# Redesigning a minibinder against a winged helix regulator

The target is a winged helix family transcriptional regulator from Photobacterium sanctipauli.

Target sequence: MDPNQQQITRISDNYSLKISRSECLIVRLLASTPNQAVSREILLEKCWTGKVVTSSSLNVAIKHIRSAFSSLGAEDIIVTEPKKGLFTEDTKWPTERYSVTS

Starting binder sequence: QLSPKEMDALMEKMLKLYKLRRELEAAAQEVEAAIEKYQYRDPAKVSKAYDKFMRLEEKYNDLAAEVKAMLQ

In silico complex, binder last:
């Protein structure tokens, strides 16, 4: 089992793209608190628990998540709120169209 | 407490961490550039850049854990 590799699946055709475990945790955390900004510090703490991480880790993860969803047809899924953090909008979160699984 | 020999080893690992941090930052920029240029045209280039970043991140975390253990 590769603990660093999860996937996003488009439910309509079961097409999947690989994401990291930390990226899966980010997506699940943001989806659980729609419309509520989550700070970068909280994302690093909860999604990289027990690891020594850098700001590059989060930046790459967010850009890769955005790219993955865009490739699957979902744009603007993660919004940056300057100085407060990142959030999803409840109208944009695609649990009925996309699955994030381990 | 660390002996002089152990301190030398720690400083060597901290220098390696600094170099890895800079490599990781450069790899992050390569991922961003690959997404901008190739996301739809050549997704394999995005995957390649992302895999490189992930390998470097794993090396960084492993070495950081070694340094942390030496300080305890």

Every structure and effect described here comes from a computer prediction of the interface, not from measurement.

## p.Phe53Gly and p.Ala64Trp

How is binding affected by p.Phe53Gly with p.Ala64Trp? Very negatively, the prediction says. In the starting binder's second helix, Phe53 rests against target Ser56 and Val60, and Ala64 against target Val52. After both replacements, the binder cannot be placed reliably on the target. Removing a ring may leave a cavity, and tryptophan may crowd a small space, so either could be responsible. The starting design stays.

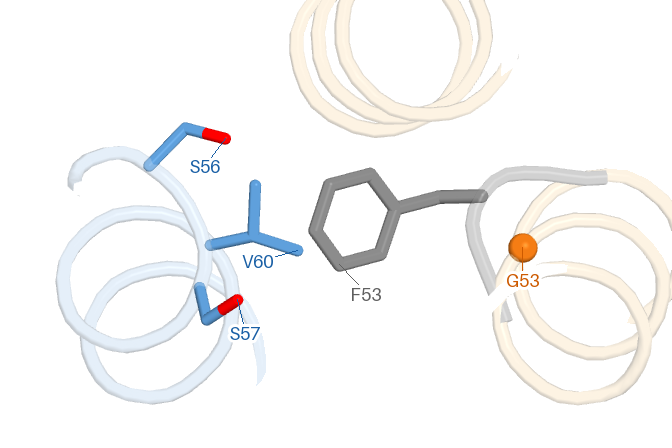
Binder p.Phe53Gly near target Ser56, Ser57 and Val60, with the old side chain gray, the new residue orange and target residues blue. Dashes in these pictures mark polar contacts in a single prediction; the discussion ignores those that don't recur across predictions.

## p.Arg21Lys and p.Ile35Val

Is p.Arg21Lys with p.Ile35Val a gain or a loss for predicted binding? Seemingly neither. In the binder's first helix, Arg21 leans on target Thr54, which lysine only grazes. Valine, one carbon smaller than isoleucine but still branched and nonpolar, keeps position 35 against target Lys63 and Ser67. The similar chemistry probably explains the tolerance. Neither replacement is kept.

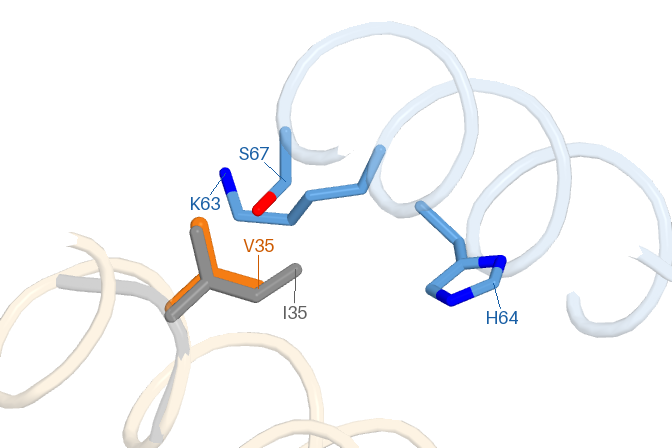
Binder p.Ile35Val beside target Lys63, His64 and Ser67.

## p.Tyr40Ile

How would you rate p.Tyr40Ile for modelled binding? Neutral, most likely. Tyr40, in the binder's loop, hydrogen bonds to target Ser70. Isoleucine has no hydroxyl and finds no lasting contact, and binder Gln39 also loses its bond to target Ser67. These two bonds therefore seem dispensable here. The starting design remains the best design so far.

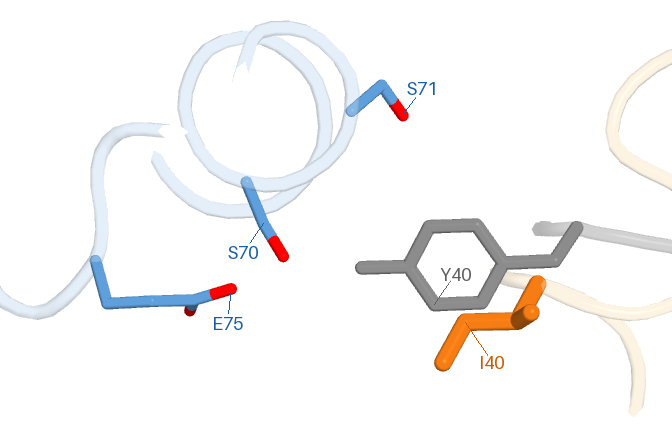
Binder p.Tyr40Ile with target Ser70, Ser71 and Glu75.

## p.Tyr50His

What does p.Tyr50His do to binding? It is predicted to help. Tyr50, in the binder's second helix, hydrogen bonds to target Glu23 and lies against Glu23, Val60 and His64. The smaller histidine keeps the Glu23 bond and both touches and hydrogen bonds to target His64. Its two ring nitrogens may suit these polar neighbours better than tyrosine's single hydroxyl. His50 is carried forward.

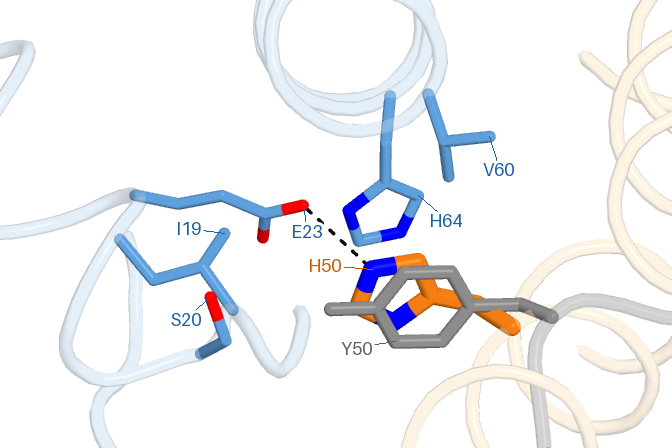
Binder p.Tyr50His among target Ser20, Glu23, Val60 and His64.

## p.Glu32Asp and p.Ile35Thr

Would you call p.Glu32Asp with p.Ile35Thr a gain or a loss? A large predicted loss. In the binder's first helix, the shorter Asp32 retains the salt bridge to target Lys63, but Thr35 gives up isoleucine's hold on target Lys63 and Ser67. Binder Gln39 also loses its bond to target Ser67, and binder Met54 leaves target Ser20. A small polar residue at 35 is a plausible cause, though this step cannot separate the replacements. Both are dropped.

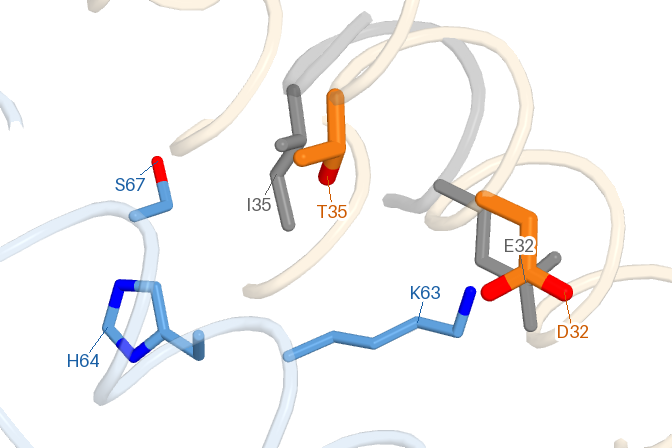
Binder p.Glu32Asp and p.Ile35Thr facing target Lys63, His64 and Ser67.

## p.Gln39Gly and p.His50Tyr

How do p.Gln39Gly and p.His50Tyr rate together? Harmful, by the prediction. Glycine removes the loop's hydrogen bond to target Ser67, and binder Tyr40 loses its bonds to target Ser70 and Glu75. The restored Tyr50 bonds to target Ser20 and Glu23 and touches more residues, yet lacks histidine's bond to target His64. Undoing the earlier gain may explain the decline. Gln39 and His50 stay.

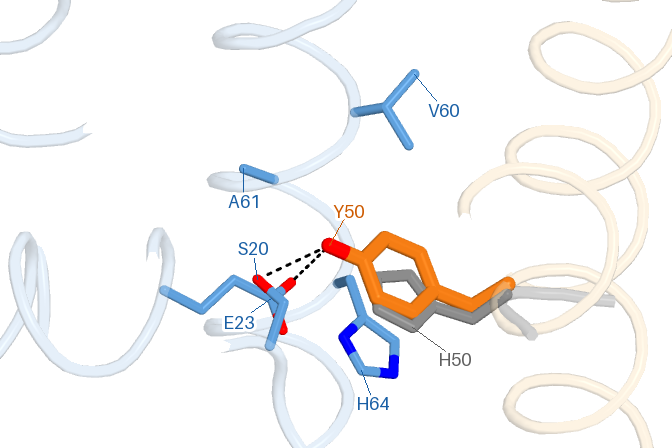
Binder p.His50Tyr among target Ser20, Glu23, Val60 and His64.

## p.Glu57Gln

How does binding respond to p.Glu57Gln? Negatively, as computed. Both side chains reach from the binder's second helix to hydrogen bond with target Ser57, so the contacts do not explain the difference. Glutamine has nearly the same shape without the negative charge, which suggests that the charge matters. Glu57 is retained.

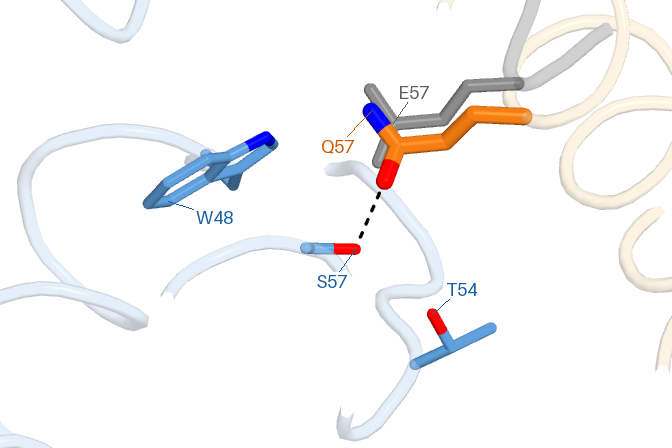
Binder p.Glu57Gln near target Trp48, Thr54 and Ser57.

## p.Tyr40Pro and p.Asn61Ser

Does binding gain or lose from p.Tyr40Pro with p.Asn61Ser? It gains, in the prediction. Pro40 gives up tyrosine's bonds to target Ser70 and Glu75, but stays against Ser71 and bonds to it through the binder's backbone. Binder Gln39 switches its bond from target Ser67 to Ser70, and binder Pro43 meets target Leu17.

In the second helix, the shorter Ser61 preserves asparagine's hydrogen bond to the backbone of target Val52. Proline may steady the loop, or serine may fit more neatly, but neither is tested alone. Both join the best design so far.

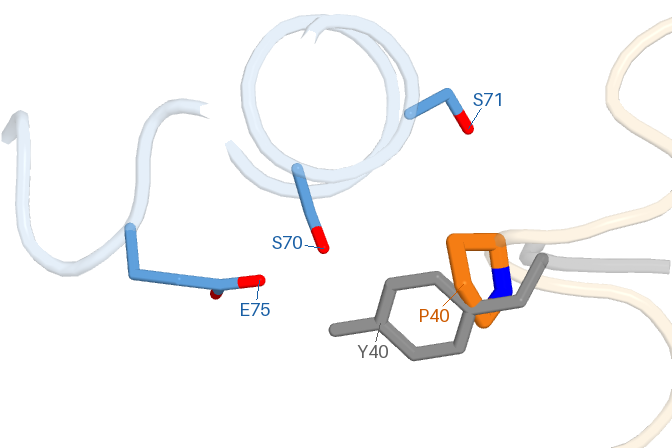
Binder p.Tyr40Pro beside target Ser70, Ser71 and Glu75.

## p.Pro40Ser and p.His50Leu

What is your verdict on p.Pro40Ser with p.His50Leu? Most likely harmful to modelled binding. Ser40 only brushes target Ser71, and the binder's recent contacts with target Ser70 and Leu17 disappear. Leu50 still touches target His64, but its hydrocarbon side chain cannot hydrogen bond to that residue or to Glu23. A looser loop and lost polar pairing could both contribute. Pro40 and His50 remain.

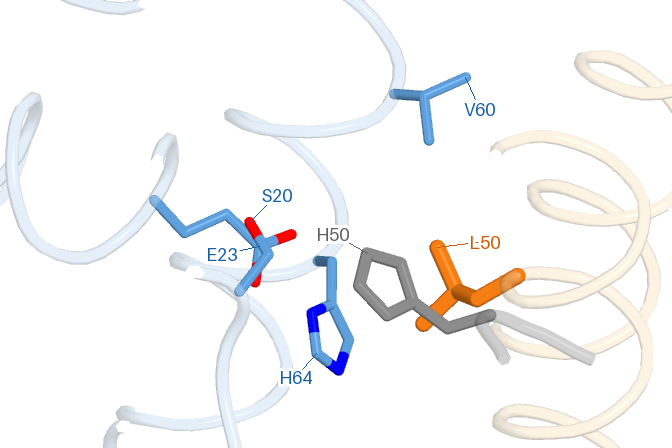
Binder p.His50Leu with target Ser20, Glu23, Val60 and His64.

## p.Ser61Gly

How is predicted binding affected by p.Ser61Gly? Negatively. Without serine's hydroxyl, binder position 61 loses its hydrogen bond to the backbone of target Val52 and hardly reaches that residue. The bond probably matters, although glycine's flexibility could also unsettle the helix. Ser61 stays.

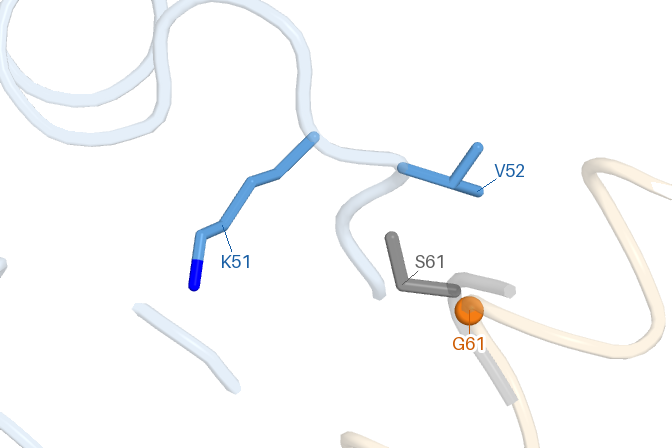
Binder p.Ser61Gly next to target Lys51 and Val52.

## p.Gln39Ile and p.Ser61Gly

Is pairing p.Gln39Ile with p.Ser61Gly a gain or a loss? Seemingly a loss of computed binding. In the loop, Ile39 still lies against target Ser67 but cannot make glutamine's bond to Ser70. Gly61 again lacks the bond to target Val52. Since that replacement hurts on its own, isoleucine need not be at fault, but it offers no rescue. Neither is adopted.

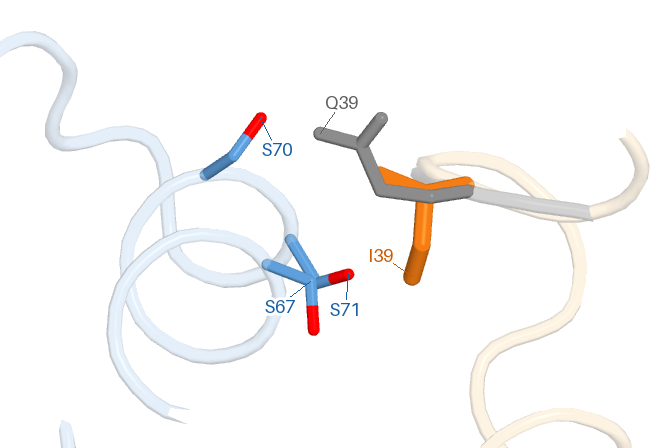
Binder p.Gln39Ile near target Ser67, Ser70 and Ser71.

## p.Gln39Gly and p.Pro40Tyr

How would you judge p.Gln39Gly with p.Pro40Tyr? Neutral, as far as the prediction goes. Gly39 loses the bond to target Ser70 and only skims Ser67 and Ser71. Tyr40 touches target Ser71 without proline's backbone bond, while binder Glu57 gains contact with target Val53. Again, individual loop bonds appear expendable. The best design so far is unchanged.

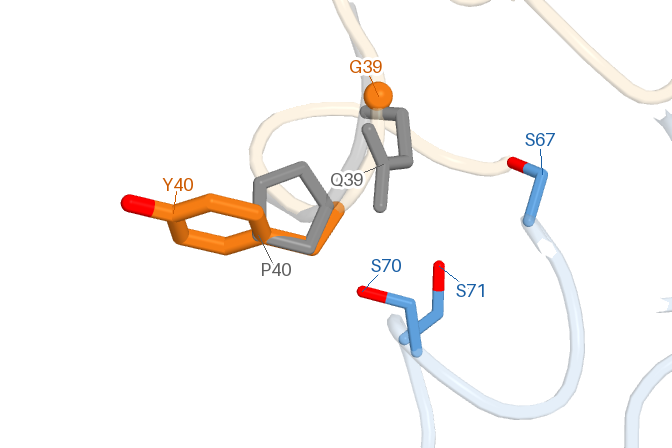
Binder p.Gln39Gly and p.Pro40Tyr alongside target Ser67, Ser70 and Ser71.

## p.Ala28Leu

What happens to binding with p.Ala28Leu? It is predicted to suffer badly. Ala28, in the binder's first helix, scarcely reaches target Ser56 and Val60. Leucine does settle against Val60, but binder Val31 loses its own contact there, and binder Met54 parts from target Ser20. The added bulk seems to displace existing packing, so an apparent gap is not always worth filling. Ala28 is kept.

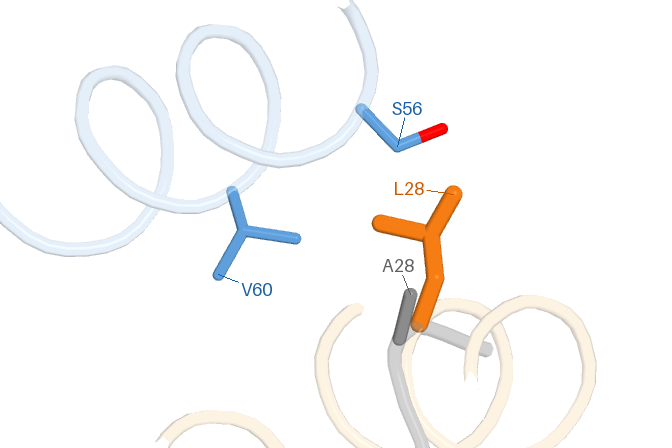
Binder p.Ala28Leu opposite target Ser56 and Val60.

## p.Phe53Tyr and p.Glu57Arg

Would you expect a gain or a loss from p.Phe53Tyr with p.Glu57Arg? The prediction is a heavy loss. In the best design so far, Phe53 covers target Ser56, Ser57 and Val60, whereas tyrosine keeps only Val60. Arg57 retains the bond to target Ser57 and adds one to the Val52 backbone, but reverses the charge. The added hydroxyl, the positive charge or both may outweigh that extra bond. Both replacements are discarded.

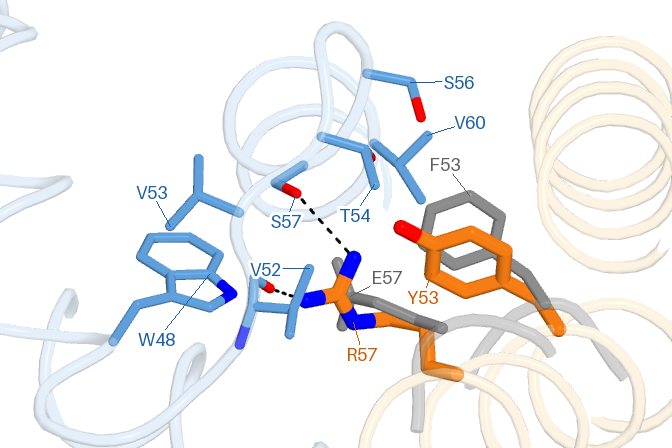
Binder p.Phe53Tyr and p.Glu57Arg with target residues including Val52, Ser56, Ser57 and Val60.

## p.Phe53Leu and p.Tyr60Phe

How does p.Phe53Leu with p.Tyr60Phe rate? Very harmful to predicted binding. Leu53 reaches target Val60 but neither Ser56 nor Ser57. Farther along the second helix, Phe60, lacking tyrosine's hydroxyl, shifts from target Thr54 to Val52, and binder Ser61 loses its bond to the Val52 backbone. Leucine may be a poor substitute for a flat ring, though the disturbance around position 60 could matter as much. Neither goes forward.

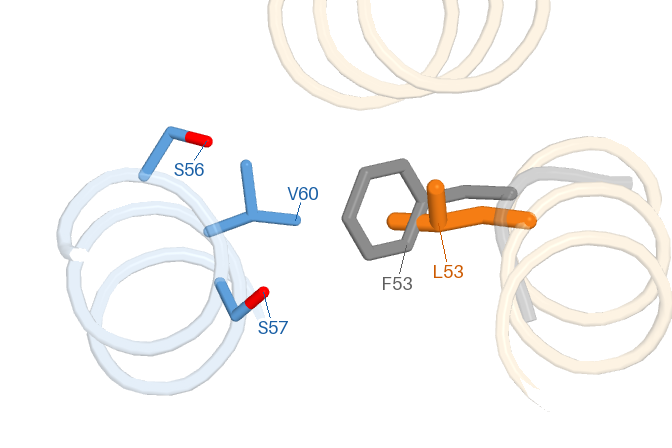
Binder p.Phe53Leu beside target Ser56, Ser57 and Val60.

## p.Gln29Arg and p.Gln39Gly

How do p.Gln29Arg and p.Gln39Gly affect binding? Positively, according to the prediction. Position 29, in the binder's first helix, has no persistent target contact as either glutamine or arginine. Gly39 surrenders glutamine's packing against target Ser67 and its bond to Ser70. The contacts do not explain the gain. Altered charge or loop freedom might, although Gly39 brings no improvement in its earlier pairings. Both replacements enter the best design so far.

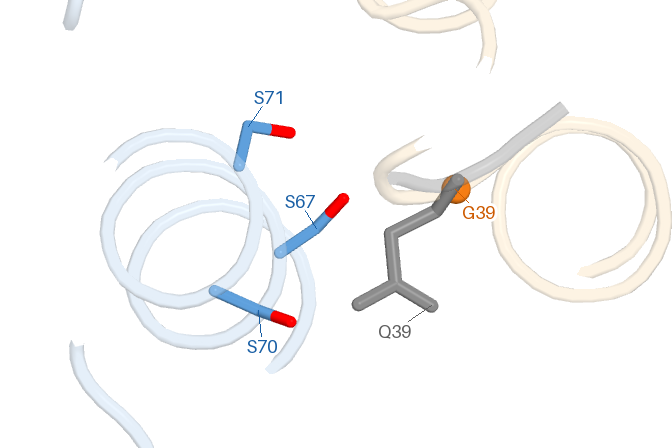
Binder p.Gln39Gly near target Ser67, Ser70 and Ser71.

## p.Leu24Glu

Is p.Leu24Glu a gain or a loss for modelled binding? Seemingly a wash. Leu24, in the binder's first helix, only grazes target Thr54, while glutamate hydrogen bonds to it. The new bond may merely repay the cost of drawing a charged group away from water. Leu24 stays.

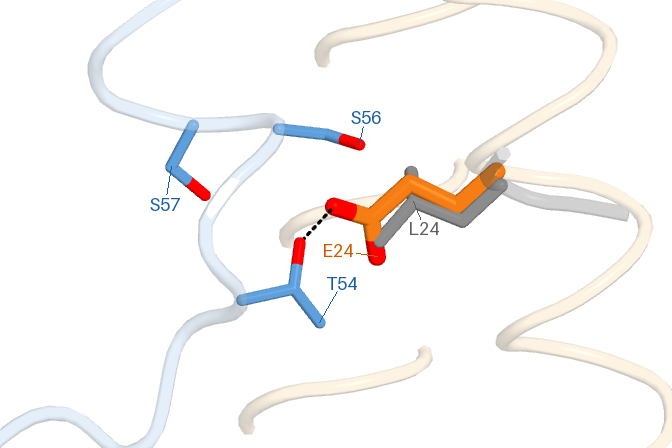
Binder p.Leu24Glu with target Thr54, Ser56 and Ser57.

## p.Val46Thr and p.Ser61Pro

What rating would you give p.Val46Thr with p.Ser61Pro? Strongly harmful, as computed. Both sit in the binder's second helix. Val46 lightly touches target His64 and Ser67, and threonine brushes only His64. Pro61 trades the bond to the target's Val52 backbone for contact with Lys51. Binder Pro40 regains a backbone bond to target Ser71, without making up the loss. Proline's tendency to distort helices makes it the likelier cause, though it is not tested alone. Neither is kept.

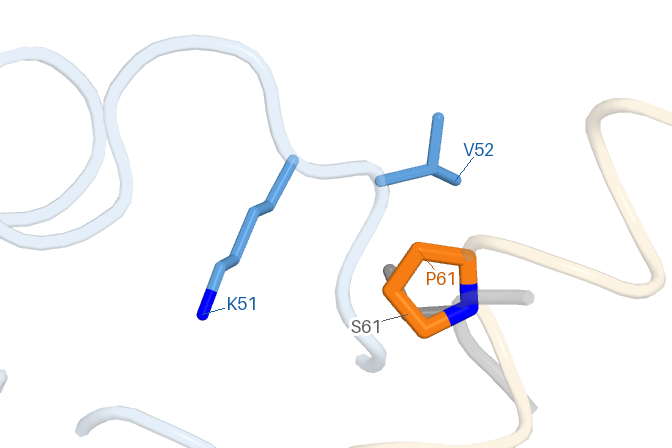
Binder p.Ser61Pro next to target Lys51 and Val52.

## p.Leu24Ile

How is predicted binding changed by p.Leu24Ile? It isn't, really. Isoleucine sits more fully against target Thr54 than leucine does, and binder Glu57 adds a bond to Thr54 and packing against target Ser57. As with glutamate at 24, extra contact brings no clear benefit, suggesting a permissive position. Leu24 is retained.

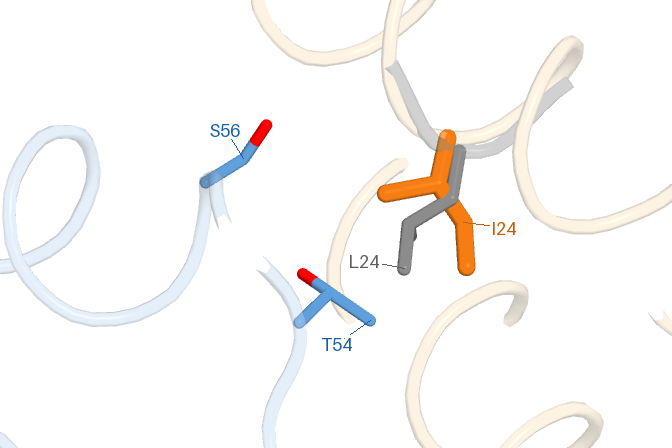
Binder p.Leu24Ile near target Thr54 and Ser56.

## What this target wants from a binder

The best design overall carries p.Gln29Arg, p.Gln39Gly, p.Tyr40Pro, p.Tyr50His and p.Asn61Ser. It is predicted to bind far better than the starting design, with a confidently modelled interface.

Final binder sequence: QLSPKEMDALMEKMLKLYKLRRELEAAAREVEAAIEKYGPRDPAKVSKAHDKFMRLEEKYSDLAAEVKAMLQ

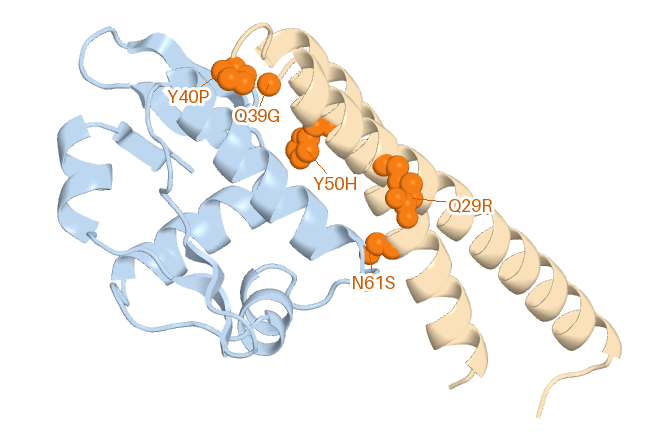
The whole final complex, with the target pale blue, the binder pale orange and side chains that differ from the start as orange spheres.

The predictions favor an interface carried largely by the binder's second helix. Single replacements support histidine at 50 for bonding to target Glu23 and His64, glutamate at 57 for target Ser57, and a hydrogen bond donor such as serine at 61 for the target's Val52 backbone. Paired replacements suggest, less directly, keeping Phe53 across target Ser56, Ser57 and Val60, Tyr60 against target Thr54, and a small Ala64 against target Val52. The final model also pairs binder Asp51 with target Lys18 in a salt bridge that no step tests.

On the first helix, the predictions favor a small residue at 28 and probably Glu32 with a branched nonpolar residue at 35, both facing target Lys63. Binder positions 21 and 24 tolerate the replacements tried. The loop accepts several sequences, with Gly39 and Pro40 in the best design.

They disfavor bulk at binder position 28, removing the negative charge at 57, and glycine or proline at 61, and every variant that replaces Phe53 fares far worse. Added contacts alone are a poor guide to predicted binding, so check what a new side chain displaces as well as what it touches.